# Reshaping a minibinder against a bacterial pyrophosphokinase

A phenylalanine sits in a loop of the target, with side chains from the binder's first and third helices gathered around it. It belongs to 2-amino-4-hydroxy-6-hydroxymethyldihydropteridine pyrophosphokinase from Gammaproteobacteria, an enzyme of folate synthesis. The rest of the site mixes aromatic rings, charged side chains and exposed backbone, and the binder facing it has 63 residues. All the structures and effects on binding described here come from computer prediction, not laboratory measurement.

Target sequence: MTEVVIGMGSNIDPERNVRAALDRLAQRFGTLDVSPIYTCPAVGFSGADFVNLVVAFNSDEPIESVQNGLREIEAAGGRNRAARDGSRTLDLDMLLFGDAVFDNGDIRVPRADILDYAFVLRPLADMWPDARHPTDGRTYRELWHAFDRPGQPLTEISLDY

Starting binder: RKIIEDTEEFFDWIEEAAKEKNPDEAVKKFAEKIKENGIFDEEDEDYPYLIQNFLYVYKYLNR

## Step 1

Q: Is it true, as my colleague thinks, that the Phe11→Tyr variant binds more poorly than the starting design?

A: No, predicted binding is comparable. In the binder's first helix, either ring rests against the target's Phe45, Arg84 and Asp85. The added hydroxyl finds no evident partner, and Phe11 stays.

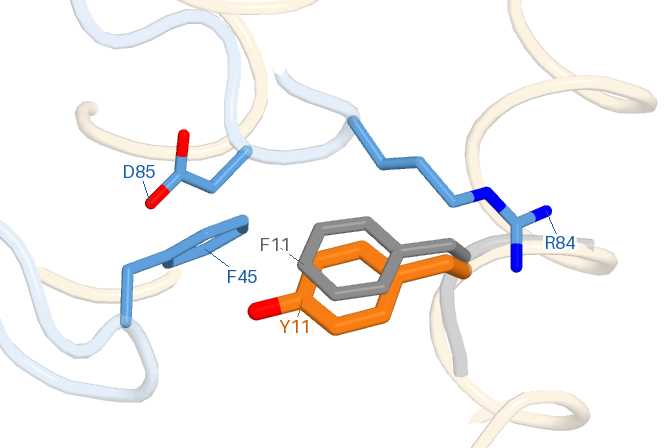
Phe11→Tyr beside target Phe45, Arg84 and Asp85, with the old side chain gray, the new one orange and target residues blue. Here and below, any dashes link polar atoms that lie close in one sampled model; only those that persist from model to model count as bonds in the text.

## Step 2

Q: If Gln52→Tyr and Asn62→Glu go into the binder, is the complex more or less stable?

A: Less stable, by prediction, so neither is kept. In the third helix, Tyr52 adds contacts with target Pro153 and Leu154 and a hydrogen bond to target Asn52, while Glu62 makes no lasting contact. However, binder Ile14 and Val57 leave target Phe45. The bulky ring may shift the binder, though its effect cannot be separated from the glutamate's.

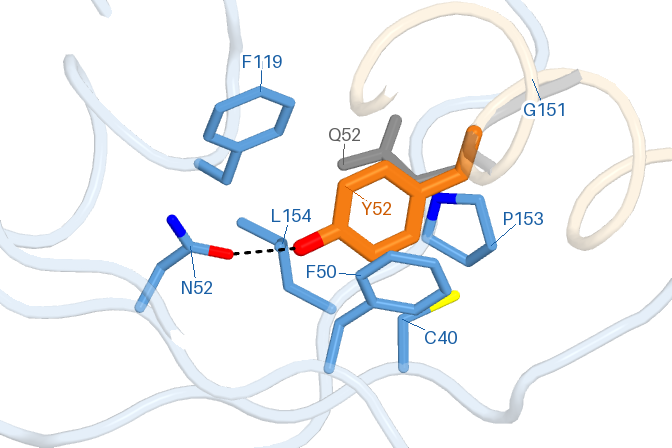
Gln52→Tyr among target Cys40, Asn52, Phe119, Pro153 and Leu154.

## Step 3

Q: Could you help me understand how Tyr56→His with Leu61→Glu affects recognition of the target?

A: Recognition looks essentially the same in the model. Histidine keeps the tyrosine's contacts with target Phe50 and Phe119 and hydrogen-bonds to target Asn52, while a backbone hydrogen bond with target Arg88 disappears. Binder position 61 has no stable target partner either way. The starting design remains in place.

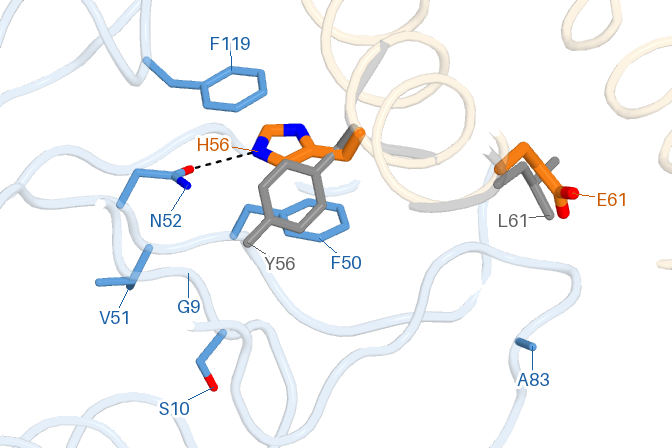
Tyr56→His and Leu61→Glu, shown with target Phe50, Asn52 and Phe119.

## Step 4

Q: True or false: relative to the best design so far, Tyr58→Phe favors binding.

A: False; predicted binding is unaffected. With or without its hydroxyl, this third-helix ring only grazes target Tyr117, which suggests that the hydroxyl contributes little. The edit is set aside.

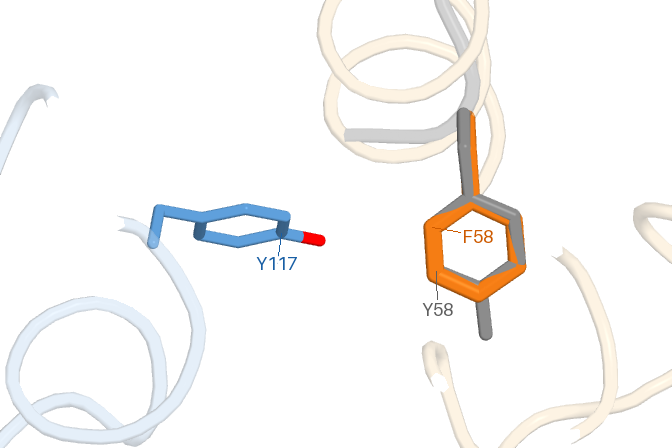
Tyr58→Phe beside target Tyr117.

## Step 5

Q: Is the variant with Leu55→Gln, Val57→Ile and Tyr60→Phe a stronger binder than the best design so far?

A: No, it is predicted to be weaker, and it is dropped. Gln55 adds a hydrogen bond to target Gln152, and Phe60 trades target Ala83 for Asp91. Binder positions 14 and 57 both lose target Phe45, although binder Ile3 reaches it. Disturbed packing around that ring may outweigh the new bond, but no single edit can be blamed.

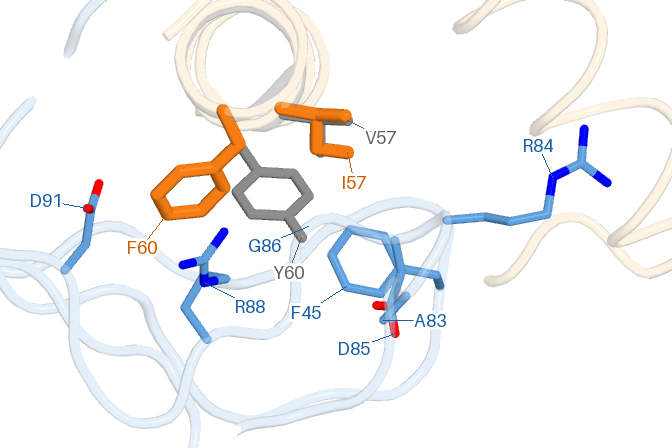
Tyr60→Phe and Val57→Ile with target Phe45, Asp85, Gly86, Arg88 and Asp91.

## Step 6

Q: Up, down or flat: how do Leu55→Ile and Tyr56→Pro affect binding?

A: Sharply down, in the prediction. The original residues lie against the target's Tyr117, Gln152, Phe50, Asn52 and Phe119, but the variant cannot be placed reliably, so its contacts are unknown. Proline lacks the backbone NH that a helix needs for hydrogen bonding and plausibly distorts the third helix. Both edits are discarded.

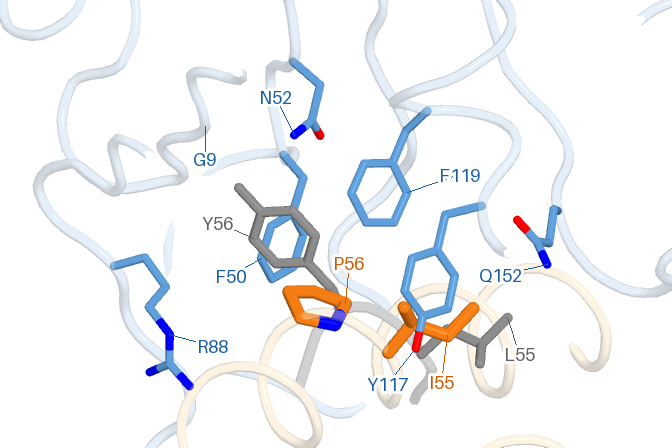
Tyr56→Pro and Leu55→Ile with target Phe50, Asn52, Tyr117, Phe119 and Gln152.

## Step 7

Q: My colleague thinks the Tyr58→His variant binds more poorly than the best design so far. Do you agree?

A: No, it is predicted to bind more strongly. Where tyrosine and phenylalanine only brush target Tyr117, histidine forms a hydrogen bond with it. A ring nitrogen probably sits at a better distance for bonding than tyrosine's more remote hydroxyl. His58 is carried forward.

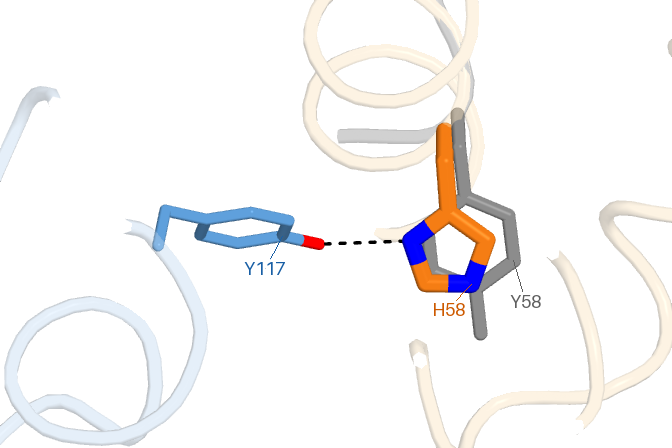
Tyr58→His beside target Tyr117.

## Step 8

Q: With Tyr49→Val in the binder, is the complex more or less stable?

A: About equally stable, as modelled. Early in the third helix, valine still meets target Pro41, Val43 and Pro153, though it misses Cys40. A smaller nonpolar group seems sufficient for this patch, but with no clear gain Tyr49 stays.

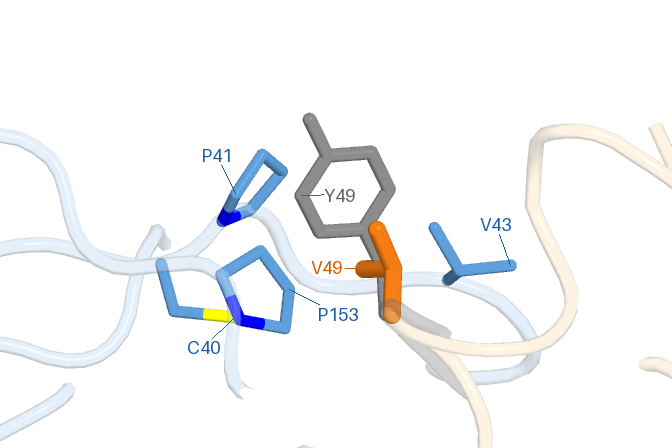
Tyr49→Val with target Cys40, Pro41, Val43 and Pro153.

## Step 9

Q: What does Phe54→Leu do to the binder's recognition of the target?

A: Predicted recognition suffers greatly, and the edit is rejected. Phe54, in the third helix, only skims target Phe45, so little direct contact is at stake. With leucine, however, binder Ile14 and Val57 also lose Phe45, and binder Arg1 loses its salt bridge to target Asp49. The large ring may brace the binder's helices and so position its neighbors.

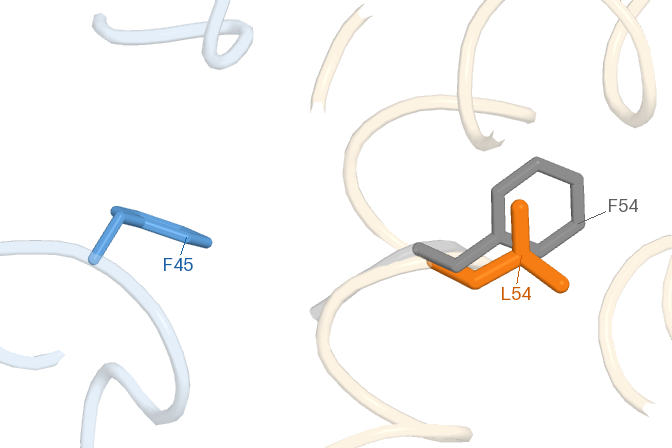
Phe54→Leu near target Phe45.

## Step 10

Q: True or false: Glu8→Tyr favors binding over the best design so far.

A: False; computed binding is about the same. The first-helix glutamate forms a salt bridge with target Arg84, which tyrosine hardly reaches. Binder Asp12 and Glu15 also pair with that arginine, perhaps making this bridge dispensable. Glu8 is retained.

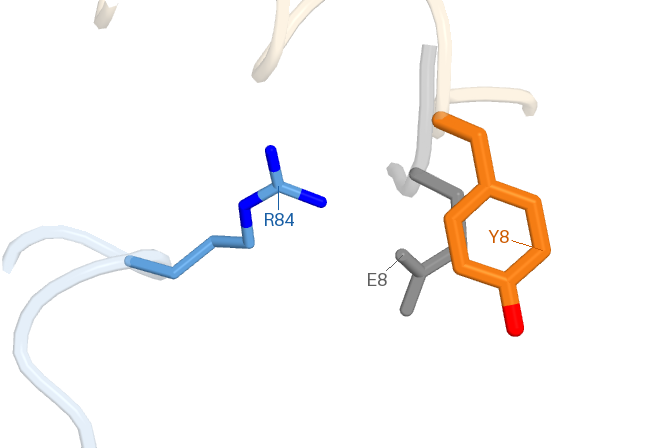
Glu8→Tyr near target Arg84.

## Step 11

Q: Do Gln52→Thr, Tyr56→Gln and Tyr60→Arg make a stronger binder than the best design so far?

A: Yes, stronger by prediction, and all three are carried forward. Along the third helix, Thr52 keeps target Cys40 but gives up target Gln152. Gln56 preserves the contacts with target Phe50 and Phe119 and the hydrogen bond to target Asn52 that tyrosine makes at this stage. Arg60 adds a hydrogen bond to the backbone of target Gly86, despite lying near the like-charged target Arg88. Slimmer side chains at 52 and 56 may fit more easily, or the new bond may help; the credit belongs to the set.

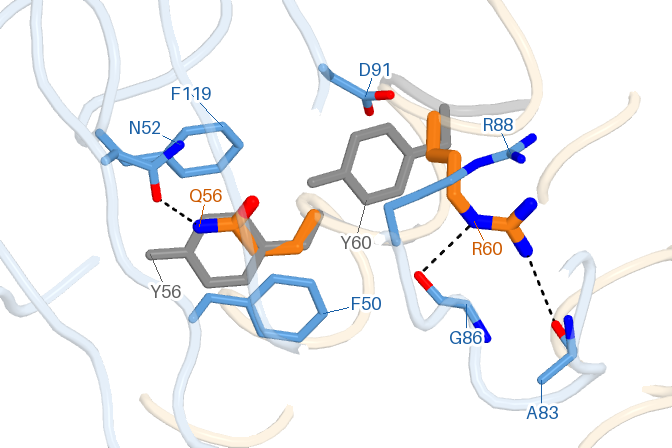
Tyr60→Arg and Tyr56→Gln with target Phe50, Asn52, Gly86, Arg88 and Phe119.

## Step 12

Q: Up, down or flat: where does Ile51→Tyr take binding?

A: Down, according to the model, so Ile51 stays. Both side chains make only glancing contact with target Gly151 from the third helix. Binder Tyr49 loses target Cys40 while other contacts appear, and these shifts do not clearly explain the decline.

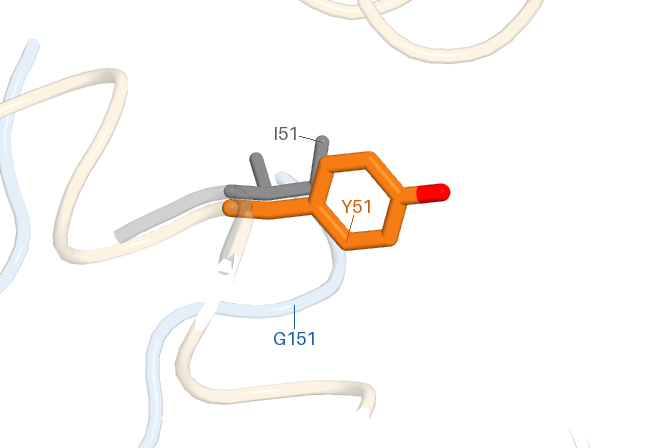
Ile51→Tyr near target Gly151.

## Step 13

Q: Is my colleague right to expect poorer binding from Phe10→Leu with Gln56→His?

A: No, binding is predicted to be comparable. In the first helix, Leu10 loses target Gly44 but still covers Phe45. His56 reproduces glutamine's contacts, including the hydrogen bond to target Asn52. Both replacements seem to do much the same job as before, and neither is adopted.

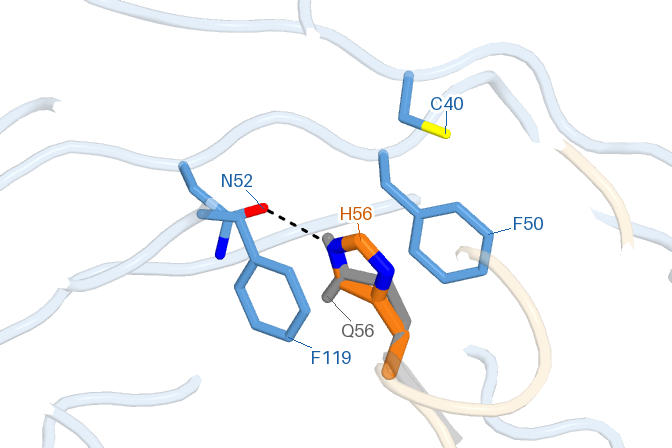
Gln56→His with target Cys40, Phe50, Asn52 and Phe119.

## Step 14

Q: If Pro23→Trp, Asn53→Met and His58→Tyr go in together, is the complex more or less stable?

A: Far less stable, the prediction says, and all three are discarded. Trp23, in the second helix, gains target Arg149 and Pro150. But Met53 cannot make asparagine's hydrogen bond to the backbone of target Pro41, and Tyr58 gives up the bond to target Tyr117. Step 7 suggests that this reversal costs something, while the share of the other edits is unresolved.

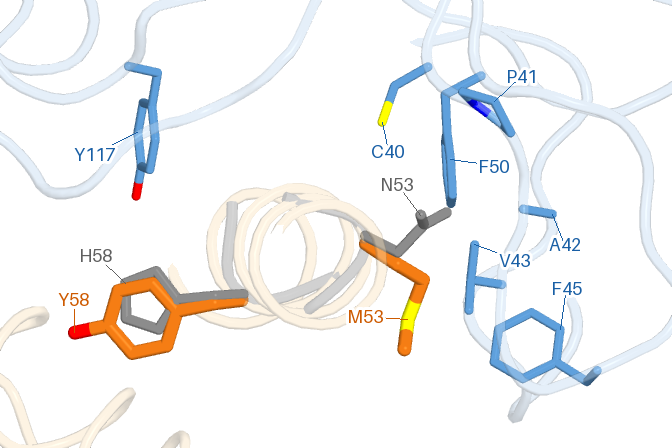
Asn53→Met and His58→Tyr with target Pro41, Ala42, Phe45, Phe50 and Tyr117.

## Step 15

Q: Could you explain how Phe10→Tyr, Thr52→Asn and Gln56→Val affect recognition?

A: Recognition is expected to suffer, so none is kept. Tyr10 loses target Phe45, and Val56 stays against target Phe50 and Phe119 but has no polar group to offer target Asn52. The binder's new asparagine gains contact with target Gln152 and a backbone hydrogen bond with target Gly151, apparently too little to compensate.

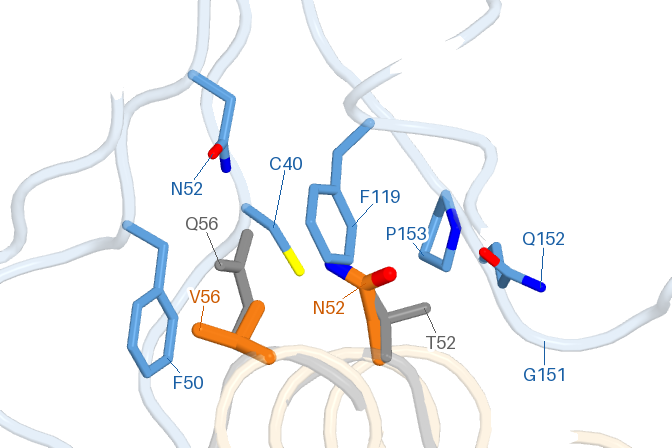
Thr52→Asn and Gln56→Val with target Cys40, Phe50, Asn52, Phe119, Gly151 and Gln152.

## Step 16

Q: True or false: Arg60→Ser with Arg63→Phe favors binding.

A: False; the pair is predicted to disfavor it. At the binder's end, Arg63 forms salt bridges with target Glu74, Asp91 and Asp93 and a hydrogen bond to the backbone of target Leu92. Phenylalanine forfeits these and leans on target Arg111 and Asp113, while the short Ser60 scarcely reaches target Gly86 and Arg88. Lost charge pairing is a likely cause, though it is not tested alone. Both arginines stay.

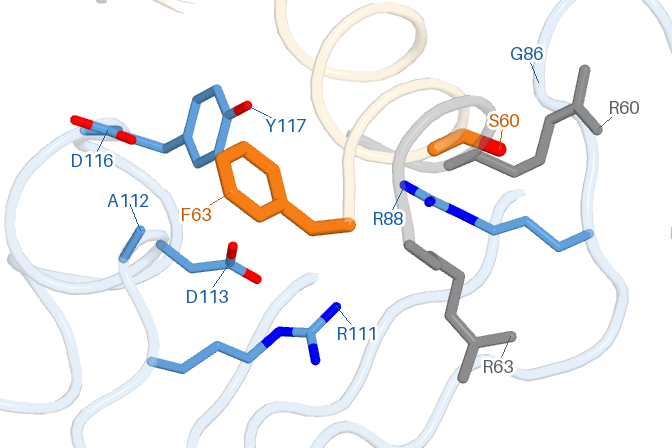
Arg63→Phe and Arg60→Ser with target Gly86, Arg88, Arg111 and Asp113.

## Step 17

Q: Is the variant with Phe40→Ile and Val57→Ala a stronger binder than the best design so far?

A: Yes, it is computed to be stronger, and both edits are kept. Binder loop position 40 lets go of target Val43, which binder Asp46 now touches. In the third helix, Ala57 leaves target Phe45 and only brushes Asp85. The contacts do not explain the gain, though less bulk might let the binder settle more comfortably.

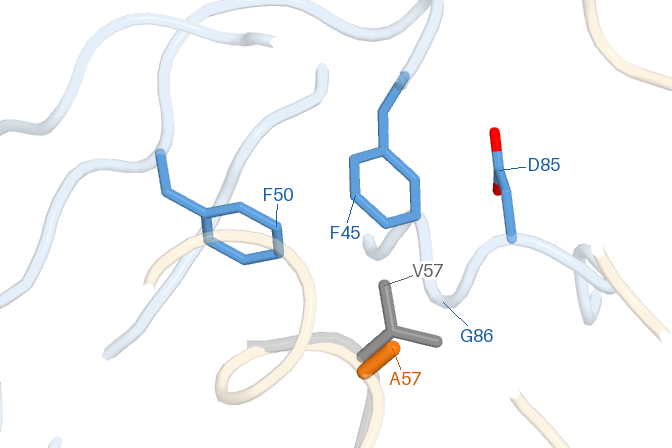
Val57→Ala with target Phe45, Phe50, Asp85 and Gly86.

## The resulting design

The best design overall comes from step 17 and carries Phe40→Ile, Gln52→Thr, Tyr56→Gln, Val57→Ala, Tyr58→His and Tyr60→Arg. It is predicted to bind far better than the start, with a confidently modelled interface.

Final binder: RKIIEDTEEFFDWIEEAAKEKNPDEAVKKFAEKIKENGIIDEEDEDYPYLITNFLQAHKRLNR

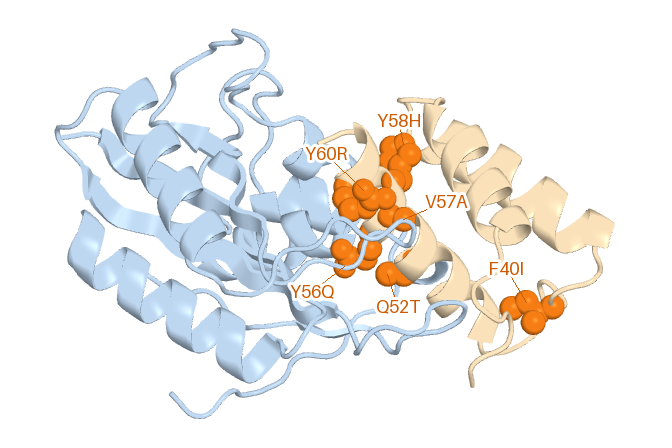
The final complex, with the target pale blue, the binder pale orange and side chains that differ from the start as orange spheres.

## What this target wants

The predictions favor a third helix with well-placed polar groups. The clearest case is histidine at binder position 58, bonded to target Tyr117. Evidence from combined edits also favors asparagine at 53 for the backbone of target Pro41, and a residue at 56, such as glutamine or histidine, that lies against target Phe50 and Phe119 while bonding to target Asn52. Threonine at 52, arginine at 60, isoleucine at 40 and alanine at 57 are supported only as members of their sets.

The favored designs also match the target's charges. Binder Lys59 and Arg63 face the acidic patch of target Glu74, Asp91, Asp93 and Asp113, while binder Asp12 and Glu15 meet target Arg84. Nonpolar side chains at binder positions 10 and 14 cover target Phe45, probably supported by binder Phe54. Binder positions 8, 11 and 49 tolerate the replacements tried.

The predictions argue against leucine at 54 and tyrosine at 51 and, less directly, against proline in the third helix or nonpolar replacements at 53, 56 and 63. Extra contact is not enough by itself: every variant seen to pull binder Ile14 off target Phe45 is predicted to bind more weakly, whatever it gains elsewhere.